# A minibinder interface on a Terriglobia protein

The target is the Xaa-Pro dipeptidyl-peptidase C-terminal domain-containing protein from Terriglobia, possibly a single domain of it.

Target sequence: MSNPNAAAYIVQGIGGNTEGSGYRWAFAHPVLRFQIPAIEHPKFILDFALPSETFRVTGPVTLTIAFNGHMFDRPRFDTAGLQHYEREVPPGLLHPDSINLVSIDPDKVYTAPADGAKLGFPLSRAGFIE

Starting minibinder: NRMLETIVRMLNYSEENYKDTIKFILWVLFGGKENSSYRRAVKELQKMSKEEVIKAFREYDESGKYIRLPDGEKVRVN

Modelled complex:
């Protein structure tokens, strides 16, 4: 996954062009789609950030992560800056060898004063690994 | 130490996106500012081995101030 077909993974709630490459803004209700091969013990991973400027306003952020409409986890991130999340996915949440929908809802967003955009967090990577 | 641990994990999982991951880490550390120091750091760290990149970020984590480039020059990070 070099220069990502990241646009092909986006269903909604994630900004366009990765200017500066390597990230896109996630908004209030980000949804991605993944075709996932049959993996015995898949892990879900997120690399993202809570920038200091937005964190000053929101404070700690809890992400509600759901697969195919079923809640997977609600991790809480209580520091500003770079974040890495990983967790093994229990059986039954993913459809092997199929399209899976992933939502990553922040409980708080920063509402930009200029245009009212609801900025959640800059997302660098989301995916599944063995 | 928490920041360094996060950086190391991001780099270990980055694989094909390794250079973009470096760029994202630096973008966050420079506070979203793409000044000349940021651009210099991106260019130089993207050429380095993973071990050298981790060493550079370890040095930044310890100093809180700068990233040391391969030529020994320090670039300040707010």
């Amino acid at each position: 996954m070099s220069n990502p077909n990241a646009a092909a993974y986006i269903v909604q709630g994630i900004g366009g062009n990765t200017e500066g490459s390597g990230y896109r803004w996630a908004f209030a209700h980000p949804v991605l789609r993944f075709q996932i091969p049959a993996i015995e013990h898949p892990k879900f991973i997120l690399d993202f950030a809570l920038p200091s400027e937005t964190f000053r306003v929101t404070g700690p952020v809890t992400l509600t992560i759901a697969f195919n409409g079923h809640m997977f986890d609600r991790p809480r991130f209580d520091t500003a800056g770079l974040q890495h999340y990983e967790r093994e996915v229990p059986p039954g949440l993913l459809h092997p060898d199929s399209i899976n929908l992933v939502s990553i809802d922040p409980d708080k967003v920063y509402t930009a004063p200029a245009d009212g955009a609801k900025l959640g967090f800059p997302l660098s990577r989301a995916g599944f690994i063995e | 130490n928490r920041m360094l641990e996060t950086i190391v994990r991001m780099l270990n999982y980055s694989e094909e996106n390794y250079k973009d991951t470096i760029k994202f880490i630096l973008w966050v550390l420079f506070g979203g500012k793409e000044n000349s120091s940021y651009r210099r750091a991106v260019k130089e760290l993207q050429k380095m081995s993973k071990e050298e990149v981790i060493k550079a970020f370890r040095e930044y984590d310890e100093s809180g101030k700068y990233i040391r480039l391969p030529d020994g020059e320090k670039v300040r990070v707010n």

All structures and binding changes here are computed predictions, not measurements.

## Helix 1 and the target's strands

Round 1 makes the substitution Y13D in the binder's first helix. Y13 lies against the target's I45, H84, E86 and I129, with a hydrogen bond to E86 and a backbone hydrogen bond to R125. The predicted effect of Y13D on binding is positive, and the variant becomes the current lead.

D13 keeps the I45 contact and the backbone bond, and now hydrogen-bonds to H84. Binder F24 also gains a contact with target G22. The bond to histidine may be worth more than the lost aromatic surface, even though D13 sits against the like-charged D47 of the target.

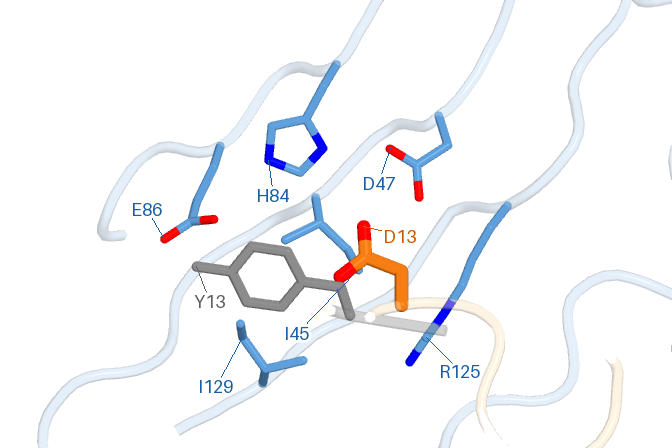
Y13D beside target I45, D47, H84, E86 and R125, with the old side chain in gray, the new one in orange and target residues in blue. Here and below, any dashes link polar atoms that lie close in one sampled model; the text counts only contacts that most of the models share.

Round 2 tries D13E, lengthening the side chain that touches target I45, D47 and H84. In the D13E variant, predicted recognition of the target is poorer. E13 forms a salt bridge with R125, but loses those contacts and approaches the target's negative E86. Since the charge is unchanged, reach probably matters here, and D13 stays.

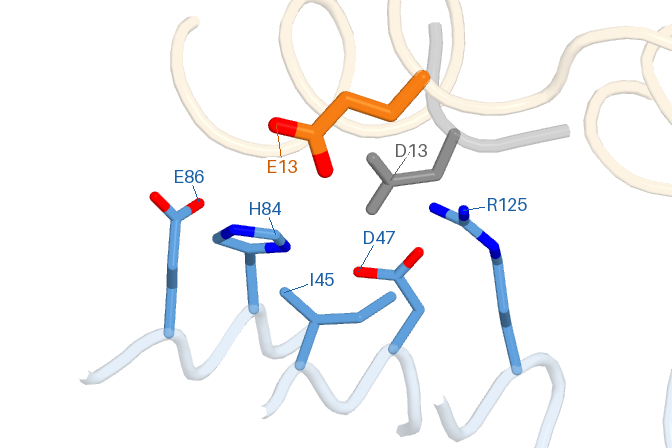
D13E with target I45, D47, H84, E86 and R125.

## Helix 2 and the contacts along helix 1

Round 3 tests F24L in the second helix. F24 nestles among target G22, Y23, F48, A49, L82, P122 and S124. F24L is a large predicted loss for binding. The variant has no reliable placement on the target, so its contacts cannot be read. Leucine is hydrophobic too, but probably cannot fill the space that the flat ring occupies.

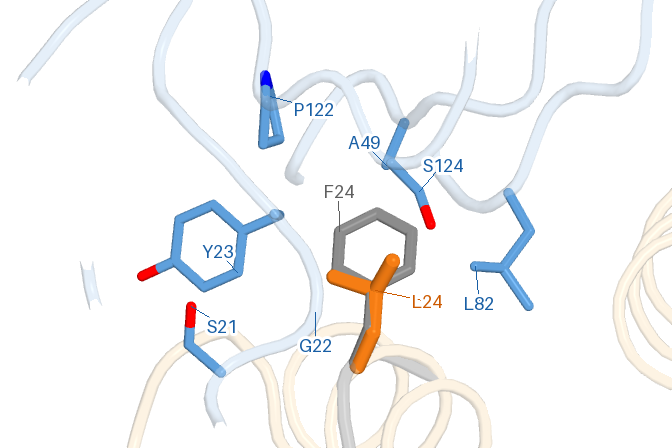
F24L, overlaid on the earlier design's pose, among target G22, Y23, A49, L82, P122 and S124.

Round 4 introduces M10I in helix 1, where methionine rests on target D47, L82 and Q83. The modelled effect on binding is about neutral. I10 still touches D47 and L82, which suggests that a medium-sized nonpolar side chain suffices and the Q83 contact is dispensable. The current lead keeps M10.

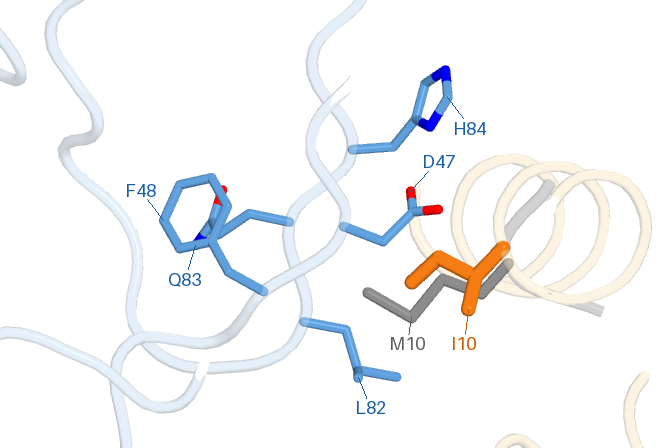
M10I with target D47, F48, L82, Q83 and H84.

Round 5 combines S14H with F24L. S14 only grazes target R125, while F24 sits between Y23, L82 and their neighbors. Predicted recognition is far poorer, and no dependable complex emerges. F24L does as much by itself, so the round shows only that S14H does not rescue it.

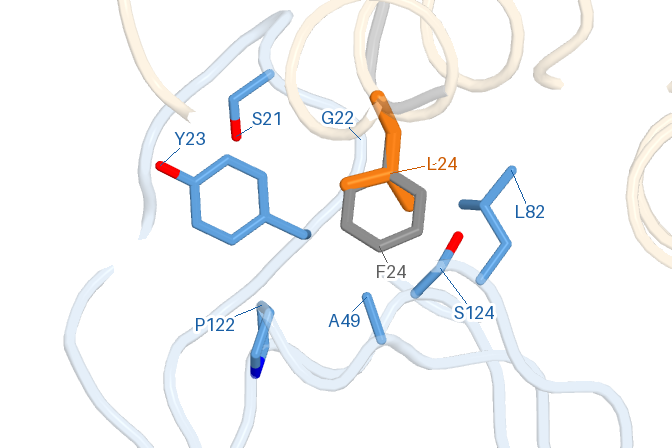
F24L from the paired variant, overlaid on the earlier design's pose, near target Y23, A49, L82 and P122.

## The loops and the polar edges

Round 6 makes E15N in the loop after helix 1, where the glutamate just brushes target R125. E15N is computed to be a large loss for binding. N15 holds no steady contact, and binder D13 loses its hydrogen bond to H84 as it moves away from D47. The negative charge may help position this loop near the positive R125, with consequences for nearby residues. E15 stays.

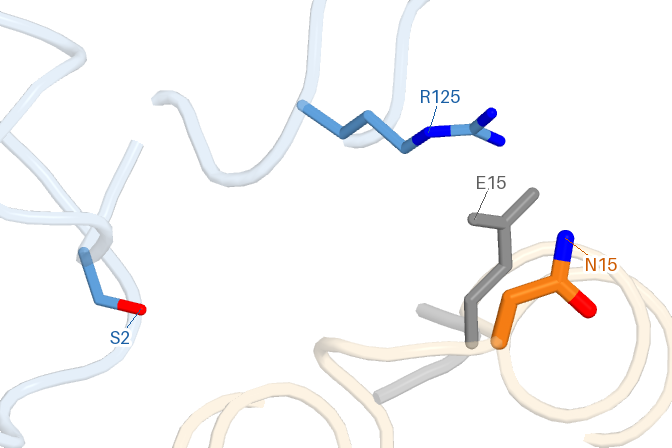
E15N with target S2 and R125.

Round 7 pairs D20E in helix 2 with G31D in the loop beyond it. D20 touches target G20, and G31 has only a glancing contact with target E53. The predicted effect on binding is positive, and both substitutions enter the current lead.

E20 still lies against G20, while D31 adds a hydrogen bond to target S52. A carboxylate is a good partner for a serine hydroxyl, so this bond is a plausible cause, but neither substitution is tested alone.

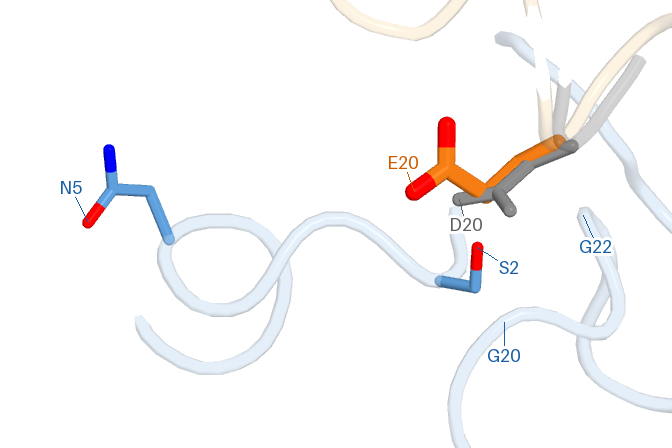
D20E with target S2, N5, G20 and G22.

Round 8 tries D13L, replacing the aspartate that touches target I45 and D47 and bonds to H84 and R125. Modelled recognition of the target is poorer. L13 only skims I45, H84, R125 and I129, and the hydrogen bonds disappear. Elsewhere, binder K23 gains target S21, but M10 loses Q83 and F24 loses P122. Removing the like-charge pairing with D47 apparently does not repay these losses, so D13 remains.

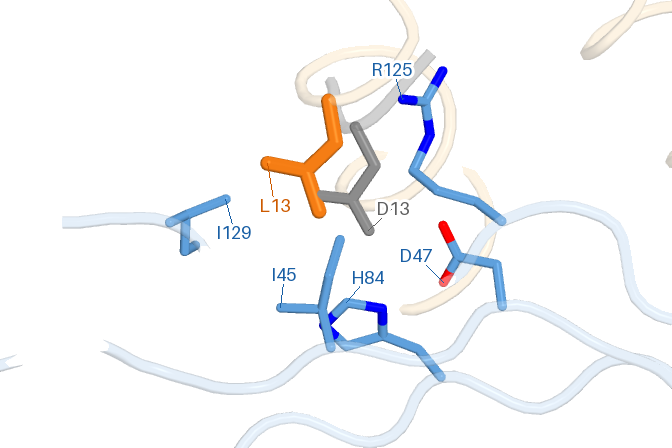
D13L with target I45, D47, H84, R125 and I129.

Round 9 shortens the loop glutamate with E15D. In the current lead, E15 forms a salt bridge with target R125. E15D is predicted to be roughly binding-neutral, although D15 makes no lasting contact. Set beside E15N, this suggests that negative charge in the loop matters more than the bridge itself. The current lead keeps E15.

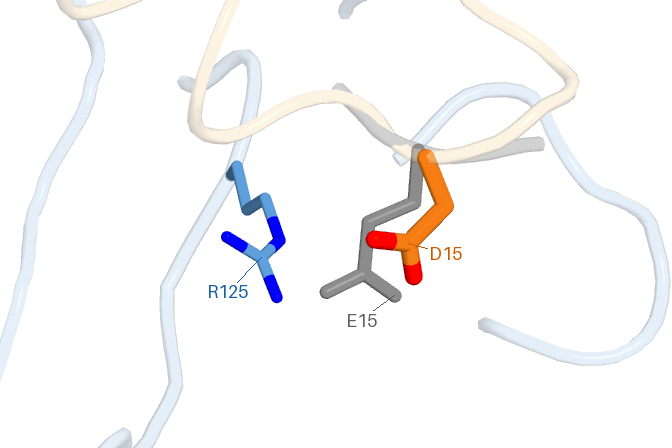
E15D with target R125.

## Around target L82 and R125

Round 10 tests I25Q in helix 2, where isoleucine leans on target L82. The computed effect on binding is strongly negative. Q25 still touches L82, and the only contact lost is between binder M10 and target Q83, so the contacts do not explain the size of the drop. A polar amide may be a poor partner for leucine, or may disturb the binder's own packing. I25 stays.

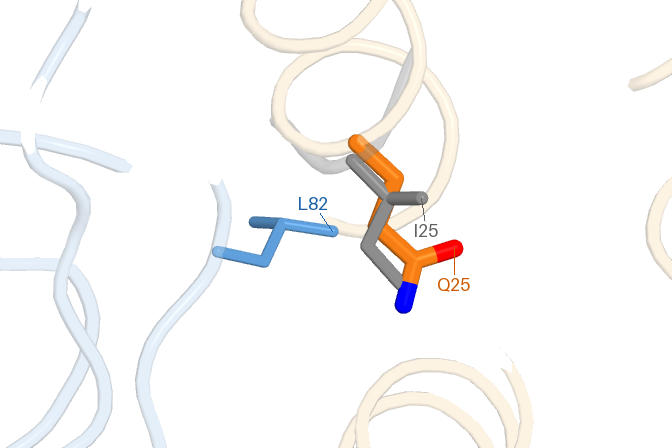
I25Q with target L82.

Round 11 makes F24Y, adding a hydroxyl to the ring enclosed by target Y23, F48, A49, L82, P122 and their neighbors. Predicted recognition is far poorer, and the binder cannot be placed with confidence. Aromatic character is evidently not enough. The site may lack room for the hydroxyl, or a partner to bond with it.

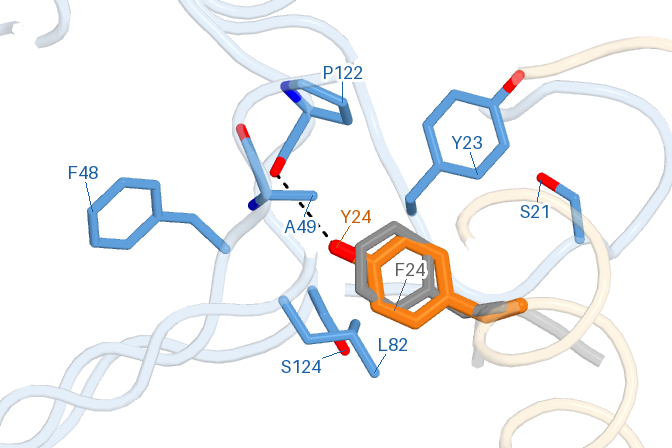
F24Y among target Y23, F48, A49, L82, P122 and S124.

Round 12 combines R2I and E15V. R2, at the start of helix 1, has no regular target contact, while E15 pairs with target R125. The combination is a large predicted loss for binding.

Neither new residue holds on to the target. Binder D13 also slips off I45 and D47, and M10 off Q83. This resembles E15N, which likewise removes the loop's charge and disturbs D13, but R2I may share responsibility.

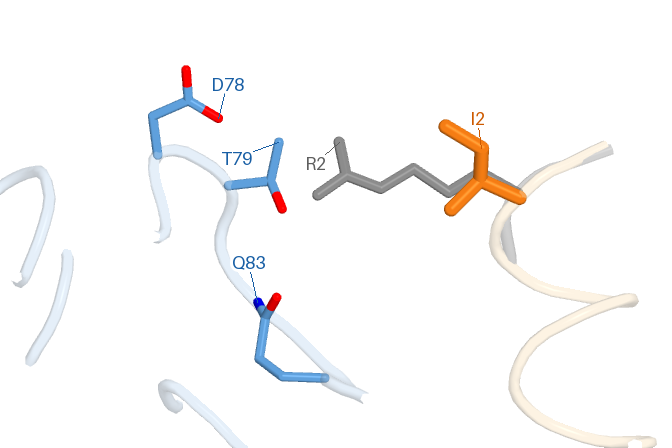
R2I with target D78, T79 and Q83.

Round 13 brings E20N and F24M together in helix 2. E20 touches target G20, and F24 occupies the adjoining site between Y23 and L82. The modelled effect on binding is strongly negative, with no trustworthy pose. The earlier results at position 24 make the loss of the ring the likelier cause, though the two substitutions are not separated.

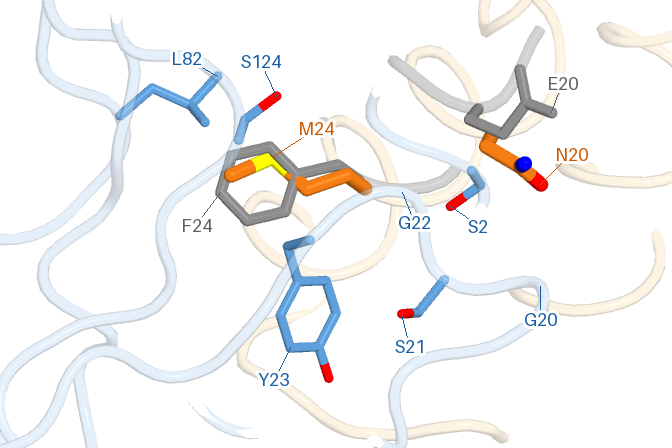
F24M and E20N with target G20, S21, G22, Y23, L82 and S124.

## Both helices along the L82–H84 strand

Round 14 tries M10Y, changing the methionine that lies on target D47, L82 and Q83. Predicted recognition of the target is poorer.

Y10 retains these contacts and adds hydrogen bonds to the backbone of F48 and Q83. However, binder T6 loses Q83, and D13 loses I45 and D47. The bulky ring probably displaces its neighbors on the helix, costing more than its new bonds return. M10 stays.

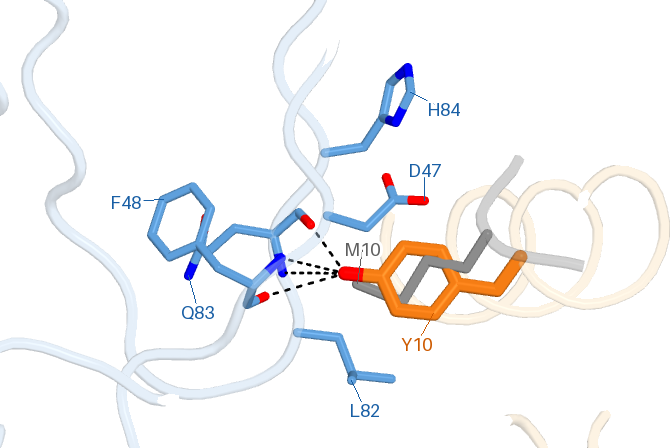
M10Y with target D47, F48, L82, Q83 and H84.

Round 15 pairs I7N in helix 1 with N17D in the following loop. I7 rests on target L82, and N17 touches and hydrogen-bonds to target N3. The pair is computed to be a large loss for binding, and the complex has no convincing arrangement. I7N removes a nonpolar partner of L82, while N17D removes a hydrogen-bond donor and adds charge to an acidic loop. Either could be responsible.

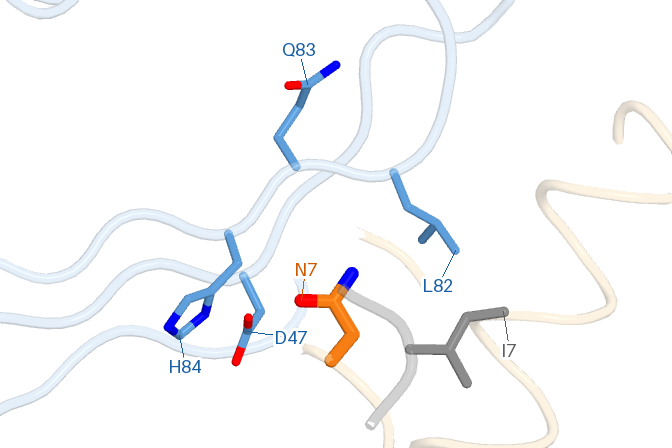
I7N with target D47, L82, Q83 and H84.

Round 16 makes T6V and D31L. T6, in helix 1, touches target L82 and Q83, and D31 hydrogen-bonds to target S52. The predicted effect on binding is negative, so neither is carried forward.

V6 keeps the threonine's contacts and adds H84, whereas L31 loses the hydrogen bond and hardly reaches S52. That points toward position 31 and agrees with round 7, but again two substitutions share the result.

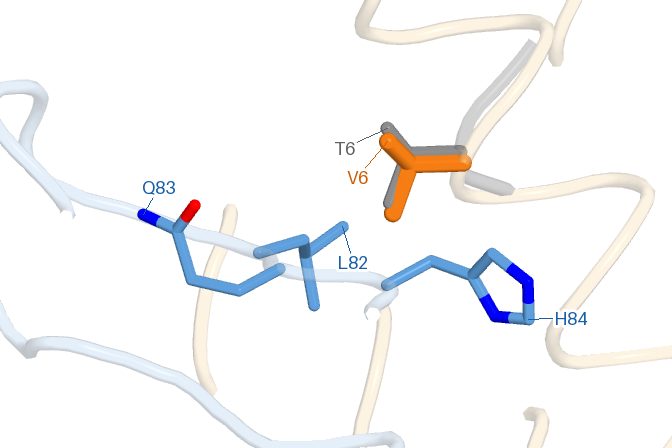
T6V with target L82, Q83 and H84.

Round 17 combines R2K with F24M. R2 makes no consistent target contact, while F24 is surrounded by target residues including Y23, L82 and P122. Modelled recognition is far poorer, and the binder's position is uncertain. R2K is conservative, and both variants carrying F24M behave alike, so the flexible methionine is probably a poor stand-in for the ring.

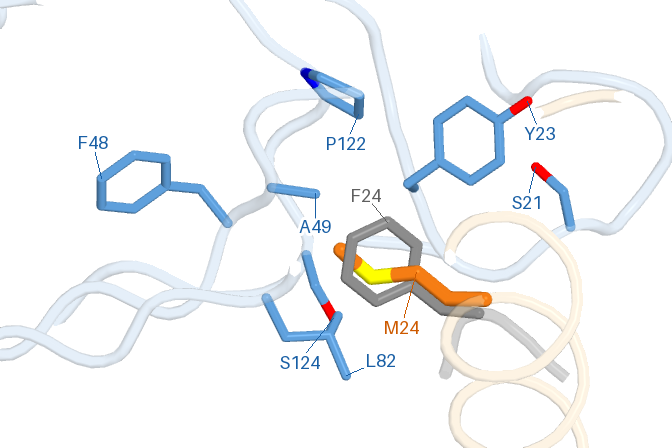
F24M among target Y23, F48, A49, L82, P122 and S124.

## What the target wants from a binder

The best design is the lead from round 7, carrying Y13D, D20E and G31D. It is predicted to bind far better than the starting design, and its interface is modelled with confidence.

Final minibinder: NRMLETIVRMLNDSEENYKETIKFILWVLFDGKENSSYRRAVKELQKMSKEEVIKAFREYDESGKYIRLPDGEKVRVN

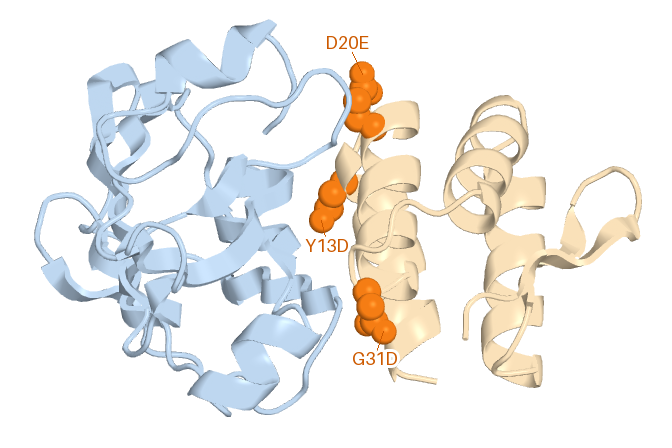
The final complex, with the target in pale blue, the binder in pale orange and side chains that differ from the start as orange spheres.

The predictions favor a hydrophobic center built on binder F24, set among target Y23, F48, A49, L82 and P122. Every variant that replaces it, whether with leucine, tyrosine or methionine, loses a reliable pose. Binder I7, M10, I25 and V28 gather around target L82, and W27 covers Y23 and P122, though W27 and V28 are untested. Position 25 favors isoleucine over glutamine, and I7 is worth keeping on the weaker evidence of a paired substitution. Position 10 accepts methionine or isoleucine but does less well with tyrosine.

At the edges, the predictions favor well-placed acidic residues. Position 13 prefers aspartate, which bonds to target H84, over tyrosine, glutamate or leucine. Position 15 takes either acid near target R125. E20 and D31 are supported as a pair, with the bond from D31 to target S52 the likelier contribution. The loop's E16 and N17 also hydrogen-bond to target N3, but their individual value is unknown.

The changes to avoid are replacing F24, putting polar residues in place of the isoleucines at L82, adding bulk at position 10 and removing the charge at position 15. As D13E and M10Y suggest, a new salt bridge or hydrogen bond is not expected to help if it comes at the cost of the surrounding fit.